A helical minibinder for a bacterial PIN domain nuclease

The binder covers a patch of a bacterial PIN domain nuclease formed by helices and their adjoining loops. This surface mixes nonpolar side chains, including tryptophan, valine and leucine, with polar ones such as threonine, glutamine and aspartate. The binder is a 65-residue miniprotein with three helices. All structures here are computed, and every statement about binding comes from a prediction of the interface, not from a measurement.

Target sequence: MKLLLDTHAALWWVSDDDRFGTTAERLMLASDAQVLLSAVVMWEITVKQALGKLTVPPTWSQTLLAGGANELPITLRHAAKVGDLPDHHRDPFDRLLVAQALTEDAILLSRVPALHAYGAAIAW

Starting binder: DADDSEEKFLFKILLRKFGDDKAAIAYLKEEIKKYEEGADDESDEEFIEFLKRILKRFEKRLAAQ

The two are predicted to dock like this:
Amino acid sequence: MKLLLDTHAALWWVSDDDRFGTTAERLMLASDAQVLLSAVVMWEITVKQALGKLTVPPTWSQTLLAGGANELPITLRHAAKVGDLPDHHRDPFDRLLVAQALTEDAILLSRVPALHAYGAAIAW
Amino acid sequence: DADDSEEKFLFKILLRKFGDDKAAIAYLKEEIKKYEEGADDESDEEFIEFLKRILKRFEKRLAAQ
Repeated sequence: MKLLLDTHAALWWVSDDDRFGTTAERLMLASDAQVLLSAVVMWEITVKQALGKLTVPPTWSQTLLAGGANELPITLRHAAKVGDLPDHHRDPFDRLLVAQALTEDAILLSRVPALHAYGAAIAW
Repeated sequence: DADDSEEKFLFKILLRKFGDDKAAIAYLKEEIKKYEEGADDESDEEFIEFLKRILKRFEKRLAAQ
């Protein structure tokens, strides 16, 4: 079962934060979980750190990968899929994550309710 | 501090995923080997030492059984 973390999900998971959703936690701990760490998440964090809007532990991604997460690169197919999405949500990071979730048949772990409108499987 | 939180997280996650100290030890040894083969700066070396601390924690558990 493929699970795709959004940015806050990734950060709350690696910090053992209580804000991580109860359903999402159950999925993450399942024996068949294939946790995906998208390059989109790294891109969003890098942008927000440069703007002074976010501070994260410097080893956050290495720690997730060492914990069994697998890197998901952005492919041409992912990027093209964004063009098929309706104009419900303007955040380009969220749109690309949804495109990846649809393309990879992954459940997107996200607290953002607006993402349900895209037809991706969402859990929290 | 962030290193302490990540150490507790990683120990907890590996213990839960494998449920077996021997399996967690084997996994960590492979991860350390991958990082050692790719290491090219001081931050990589610091992360390798972090993984080794967690490995020692699992080894101590196994030895105490």

At the start, the binder's first helix sets F9 against the target's W13, V14 and T63, while binder E6 hydrogen-bonds to target T59 and T63, and binder K12 forms a salt bridge with target D16. Binder Y27 in the second helix meets target A66, and binder F47 in the third lies across target T59, Q62 and T63. Every change below is to the binder, and each design is compared with the baseline, the best design up to that point.

Design 1. S43→V and E46→Q together give a predicted gain. Neither third-helix position had a steady hold on the target; now V43 rests against target P58 and Q46 against target T59. Valine plausibly suits the nonpolar proline ring better than serine does, although the credit cannot be divided between the changes. Binder D44 also gains a hydrogen bond to target Q62. This design becomes the baseline.

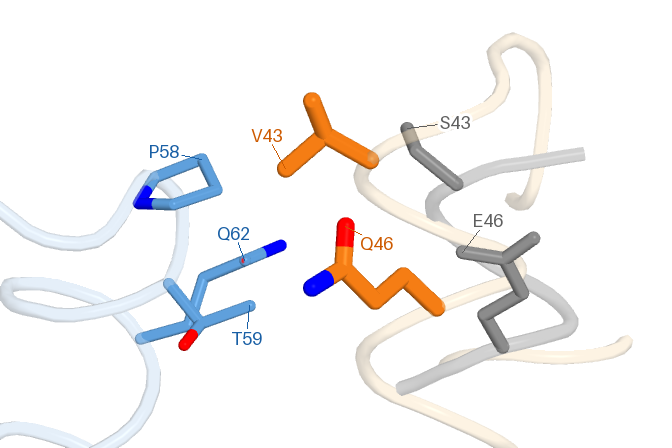
S43→V and E46→Q near target P58, T59 and Q62, with old side chains in gray, new ones in orange and target residues in blue. These views use one predicted model apiece and draw its polar contacts as dashes; the discussion ignores those that don't recur across predictions.

Design 2. With L10→S and V43→Q, the predicted loss is large. In the baseline, first-helix L10 contacts target A66 and V43 contacts target P58. Both nonpolar side chains become polar, and the binder can no longer be placed with confidence. Either change could be responsible, and neither is kept.

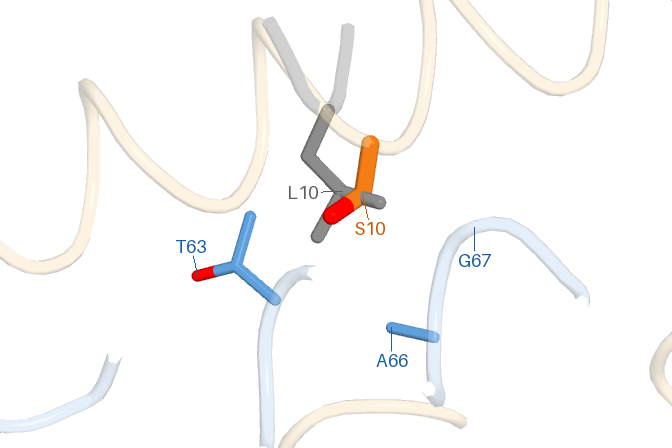
L10→S beside target T63, A66 and G67.

Design 3. Combining F9→L with F47→Y brings a large predicted loss. Leucine offers less surface than the ring that met target W13, V14 and T63, while tyrosine adds a hydroxyl to the ring lying on target T59, Q62 and T63. No reliable complex emerges to show which matters more, and the baseline stands.

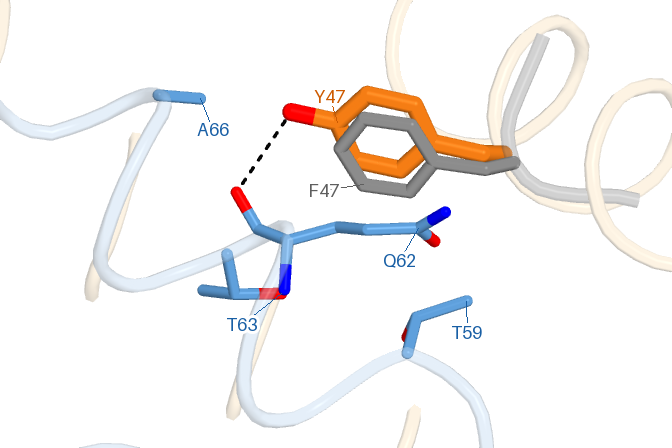
F47→Y with target T59, Q62, T63 and A66.

Design 4. R16→A and F47→T produce a large predicted loss. Alanine removes the long first-helix side chain that reached target L29, and threonine is probably too short to span target T59, Q62 and T63 as phenylalanine did. The binder's position becomes uncertain, and both changes are dropped.

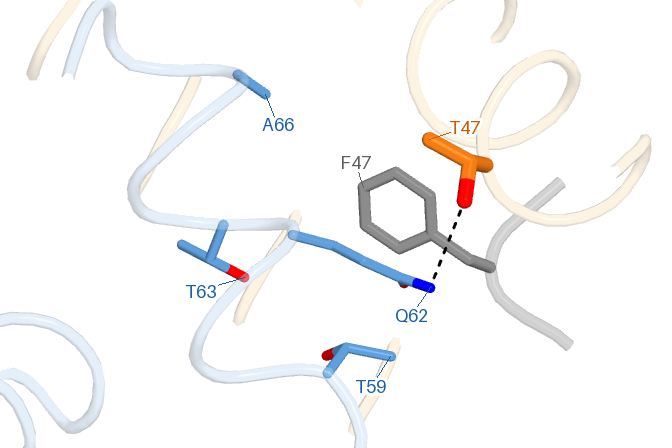
F47→T facing target T59, Q62, T63 and A66.

Design 5. F9→S, made alone, causes a large predicted loss, with no dependable placement of the binder. A small polar side chain presumably cannot replace an aromatic ring against target W13, V14 and T63. This result isolates the importance of F9, which stays in the baseline.

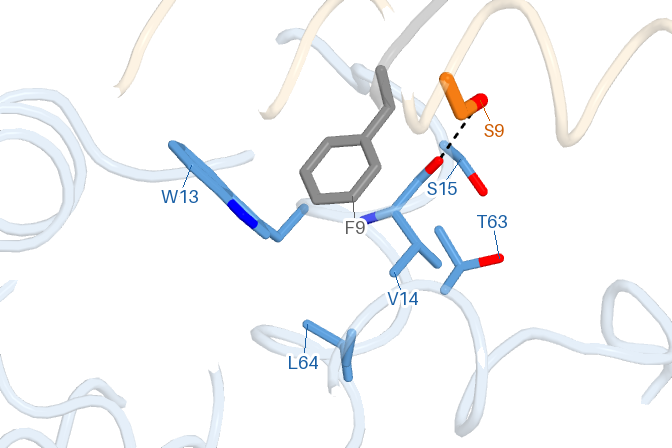
F9→S among target W13, V14, S15, T63 and L64.

Design 6. R57→K leaves predicted binding essentially unchanged. This third-helix position makes no steady target contact with either side chain, and the positive charge is preserved, so there is little for the interface to respond to. The baseline keeps R57.

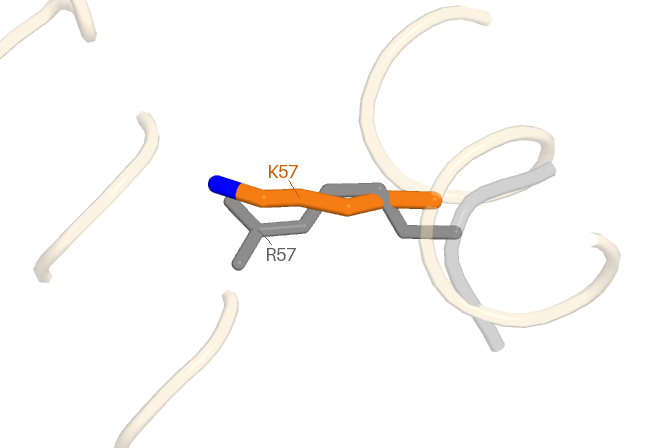
R57→K, with no target residue near enough to be drawn.

Design 7. The pair R16→H and F47→Y leads to a large predicted loss. The changes alter the residue touching target L29 and the ring covering target T59, Q62 and T63, and no trustworthy arrangement results. Tyrosine at 47 is shared with design 3, which suggests that its hydroxyl fits poorly, though it has a companion change both times. The baseline is retained.

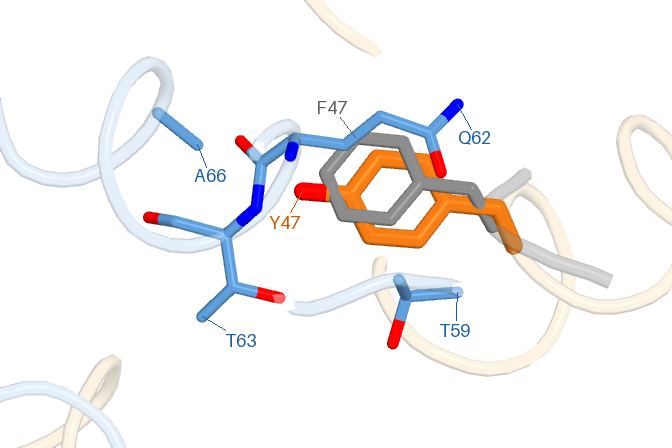
F47→Y alongside target T59, Q62, T63 and A66.

Design 8. S5→G and K8→R, both in the first helix, yield a predicted gain. S5 lay against target S15, whereas glycine only grazes target V14, S15 and D16. K8 scarcely reached target D16, but R8 lies against it and forms a salt bridge; arginine's longer reach and broad charged tip may explain this. Binder F9 also gains target G67, while binder E6 loses its hydrogen bond to the backbone of target W60 and binder I13 leaves target W13. Both changes enter the baseline, their separate contributions unknown.

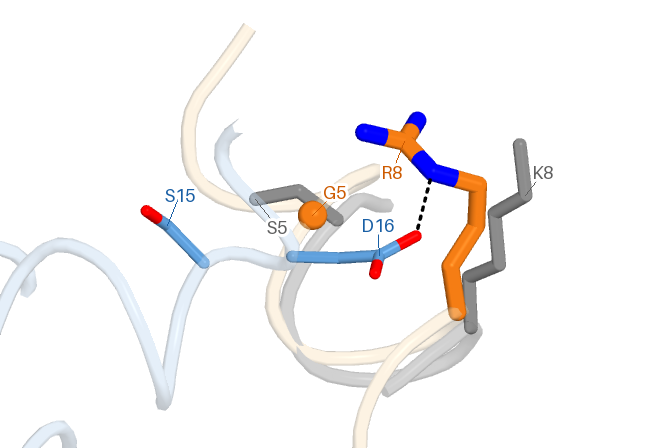
S5→G and K8→R next to target S15 and D16.

Design 9. For G5→R with R16→A, the outcome is a predicted loss. R5 contacts target S15 and forms a new salt bridge with target D17, and binder I13 returns to target W13. However, A16 gives up both the contact with target L29 and a hydrogen bond to its backbone. Binder R8 also lies less closely on target D16, and binder F9 loses target G67. The new salt bridge apparently does not make up for these losses, and the design is set aside.

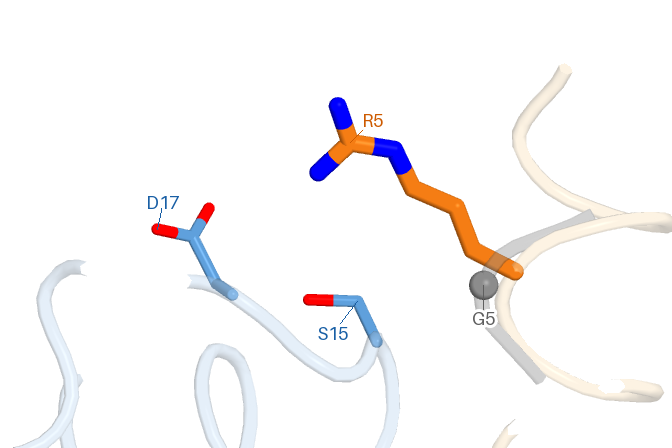
G5→R near target S15 and D17.

Design 10. A large predicted loss follows G5→T and Y35→I. Threonine puts a branched side chain where glycine skimmed target V14, S15 and D16, and isoleucine removes the second-helix ring that contacted target Q62. Crowding at one site or lost contact at the other could explain why the binder finds no convincing position. Neither change is adopted.

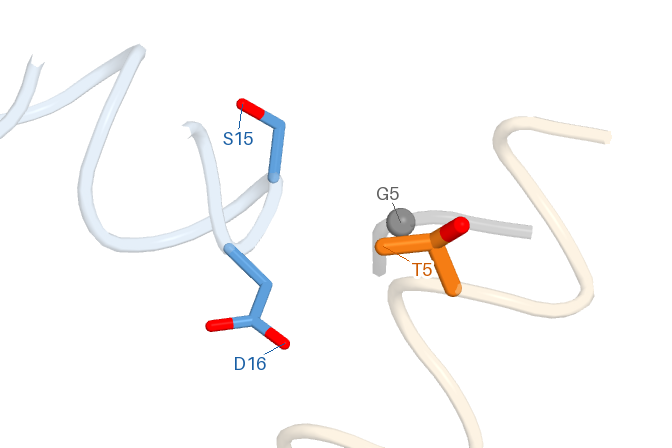
G5→T beside target S15 and D16.

Design 11. I13→A makes no appreciable difference to predicted binding. Alanine at this first-helix position still touches target G67, as isoleucine did, so the extra bulk seems unnecessary for that contact. The baseline keeps I13.

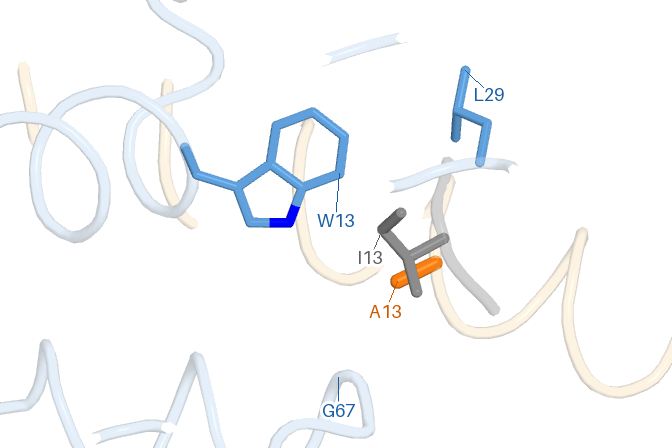
I13→A with target W13, L29 and G67.

Design 12. Predicted binding holds about level with I13→T and D44→S. T13 maintains the contact with target G67, while S44 in the third helix loses the hydrogen bond that aspartate made to target Q62. That bond appears dispensable, at least in this combination. The baseline does not change.

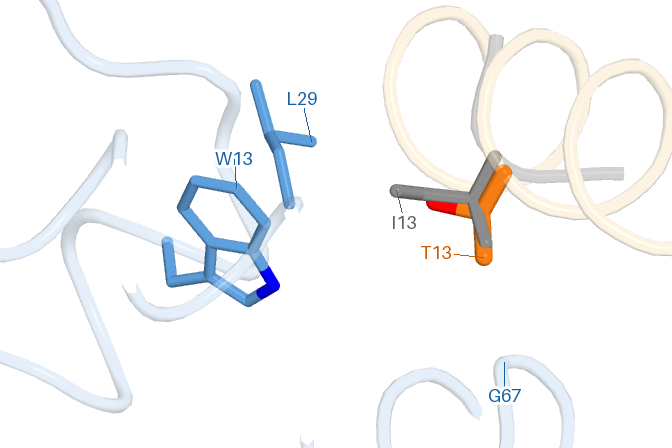
I13→T near target W13, L29 and G67.

Design 13. L10→M alone gives a predicted loss. Methionine keeps leucine's contact with target A66 and also reaches target T63, and binder K12 draws closer to target D16, but binder F9 loses its baseline contact with target L64. The longer, more flexible side chain may disturb the seating of the neighboring ring, so added contacts need not mean a better fit. L10 stays.

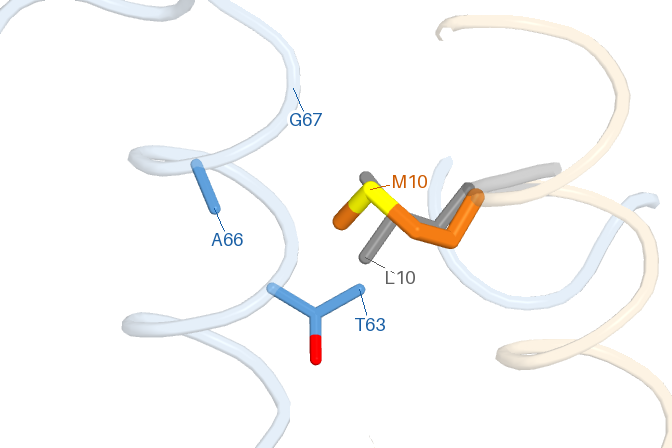
L10→M facing target T63, A66 and G67.

Design 14. R8→K and F50→M result in a predicted loss. Lysine retains the salt bridge with target D16 but not arginine's close packing there, while methionine in the third helix touches target T63 as phenylalanine did. Binder E6 and V43 gain contact with target T59, yet binder F9 loses target L64 and G67. As in designs 9 and 13, the loss coincides with a less complete fit around F9, though that does not establish a cause. Both changes are discarded.

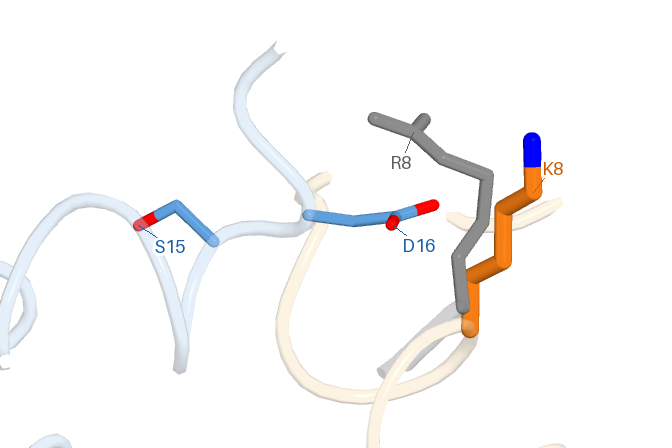
R8→K next to target S15 and D16.

Design 15. On its own, R16→H delivers a predicted gain. Like arginine, histidine touches target L29 and hydrogen-bonds to its backbone, and binder I13 regains target W13. A compact ring may serve this site with less flexibility and charge, although the similar contacts do not fully explain the gain. The result also points to F47→Y as the likelier problem in design 7, albeit on an earlier baseline. H16 is carried forward.

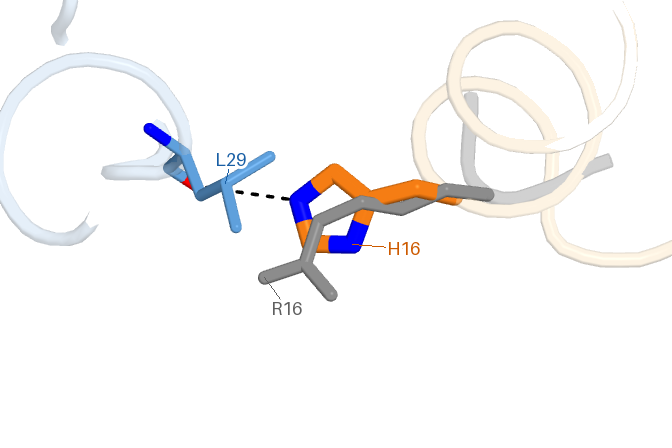
R16→H beside target L29.

Design 16. E30→G and K34→Q are about neutral for predicted binding. Neither second-helix position has a steady target contact before or after, which probably accounts for the tolerance. The baseline is left as it is.

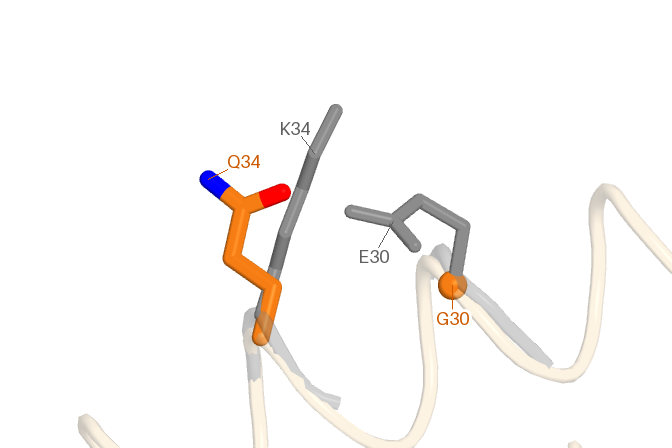
E30→G and K34→Q, with no target residue close enough to appear.

The best design overall is design 15, which carries S5→G, K8→R, R16→H, S43→V and E46→Q. It shows a large predicted gain over the start, and its interface is modelled with confidence.

Final binder: DADDGEERFLFKILLHKFGDDKAAIAYLKEEIKKYEEGADDEVDEQFIEFLKRILKRFEKRLAAQ

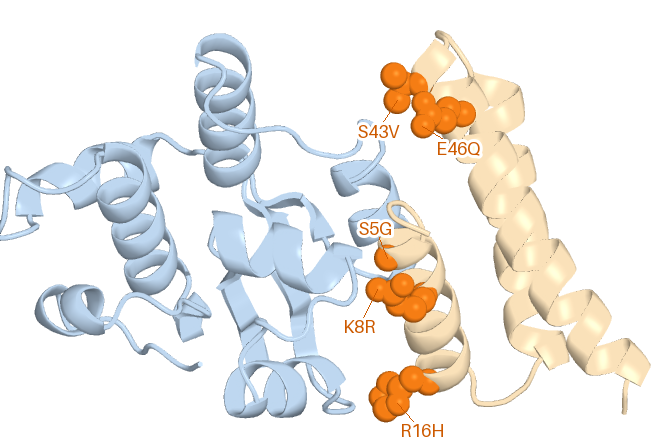
The final complex, with the target in pale blue, the binder in pale orange and side chains that differ from the start as orange spheres.

The predictions favor a nonpolar center built on binder F9, which meets target W13, V14, T63, L64 and G67, with leucine at binder position 10 against target A66. They also favor keeping binder F47 across target T59, Q62 and T63: every design that replaces it suffers a large predicted loss, although none changes it alone.

Around this center, the favored binder residues are arginine at 8 for target D16 and histidine at 16 for target L29 and its backbone. Glycine at 5, valine at 43 for target P58 and glutamine at 46 for target T59 are also favored, though each, like R8, arrives as part of a pair. Binder E6, K12 and Y27 supply hydrogen bonds or a salt bridge but are untested, while Y35 and F50 are replaced only in paired changes with predicted losses.

Binder position 13 tolerates smaller side chains, and positions 30, 34, 44 and 57 accept the substitutions tried. The predictions argue against serine at 9 and methionine at 10 and, less directly, against tyrosine or threonine at 47, alanine at 16, bulky residues at 5, and new contacts that come at the expense of the fit around F9.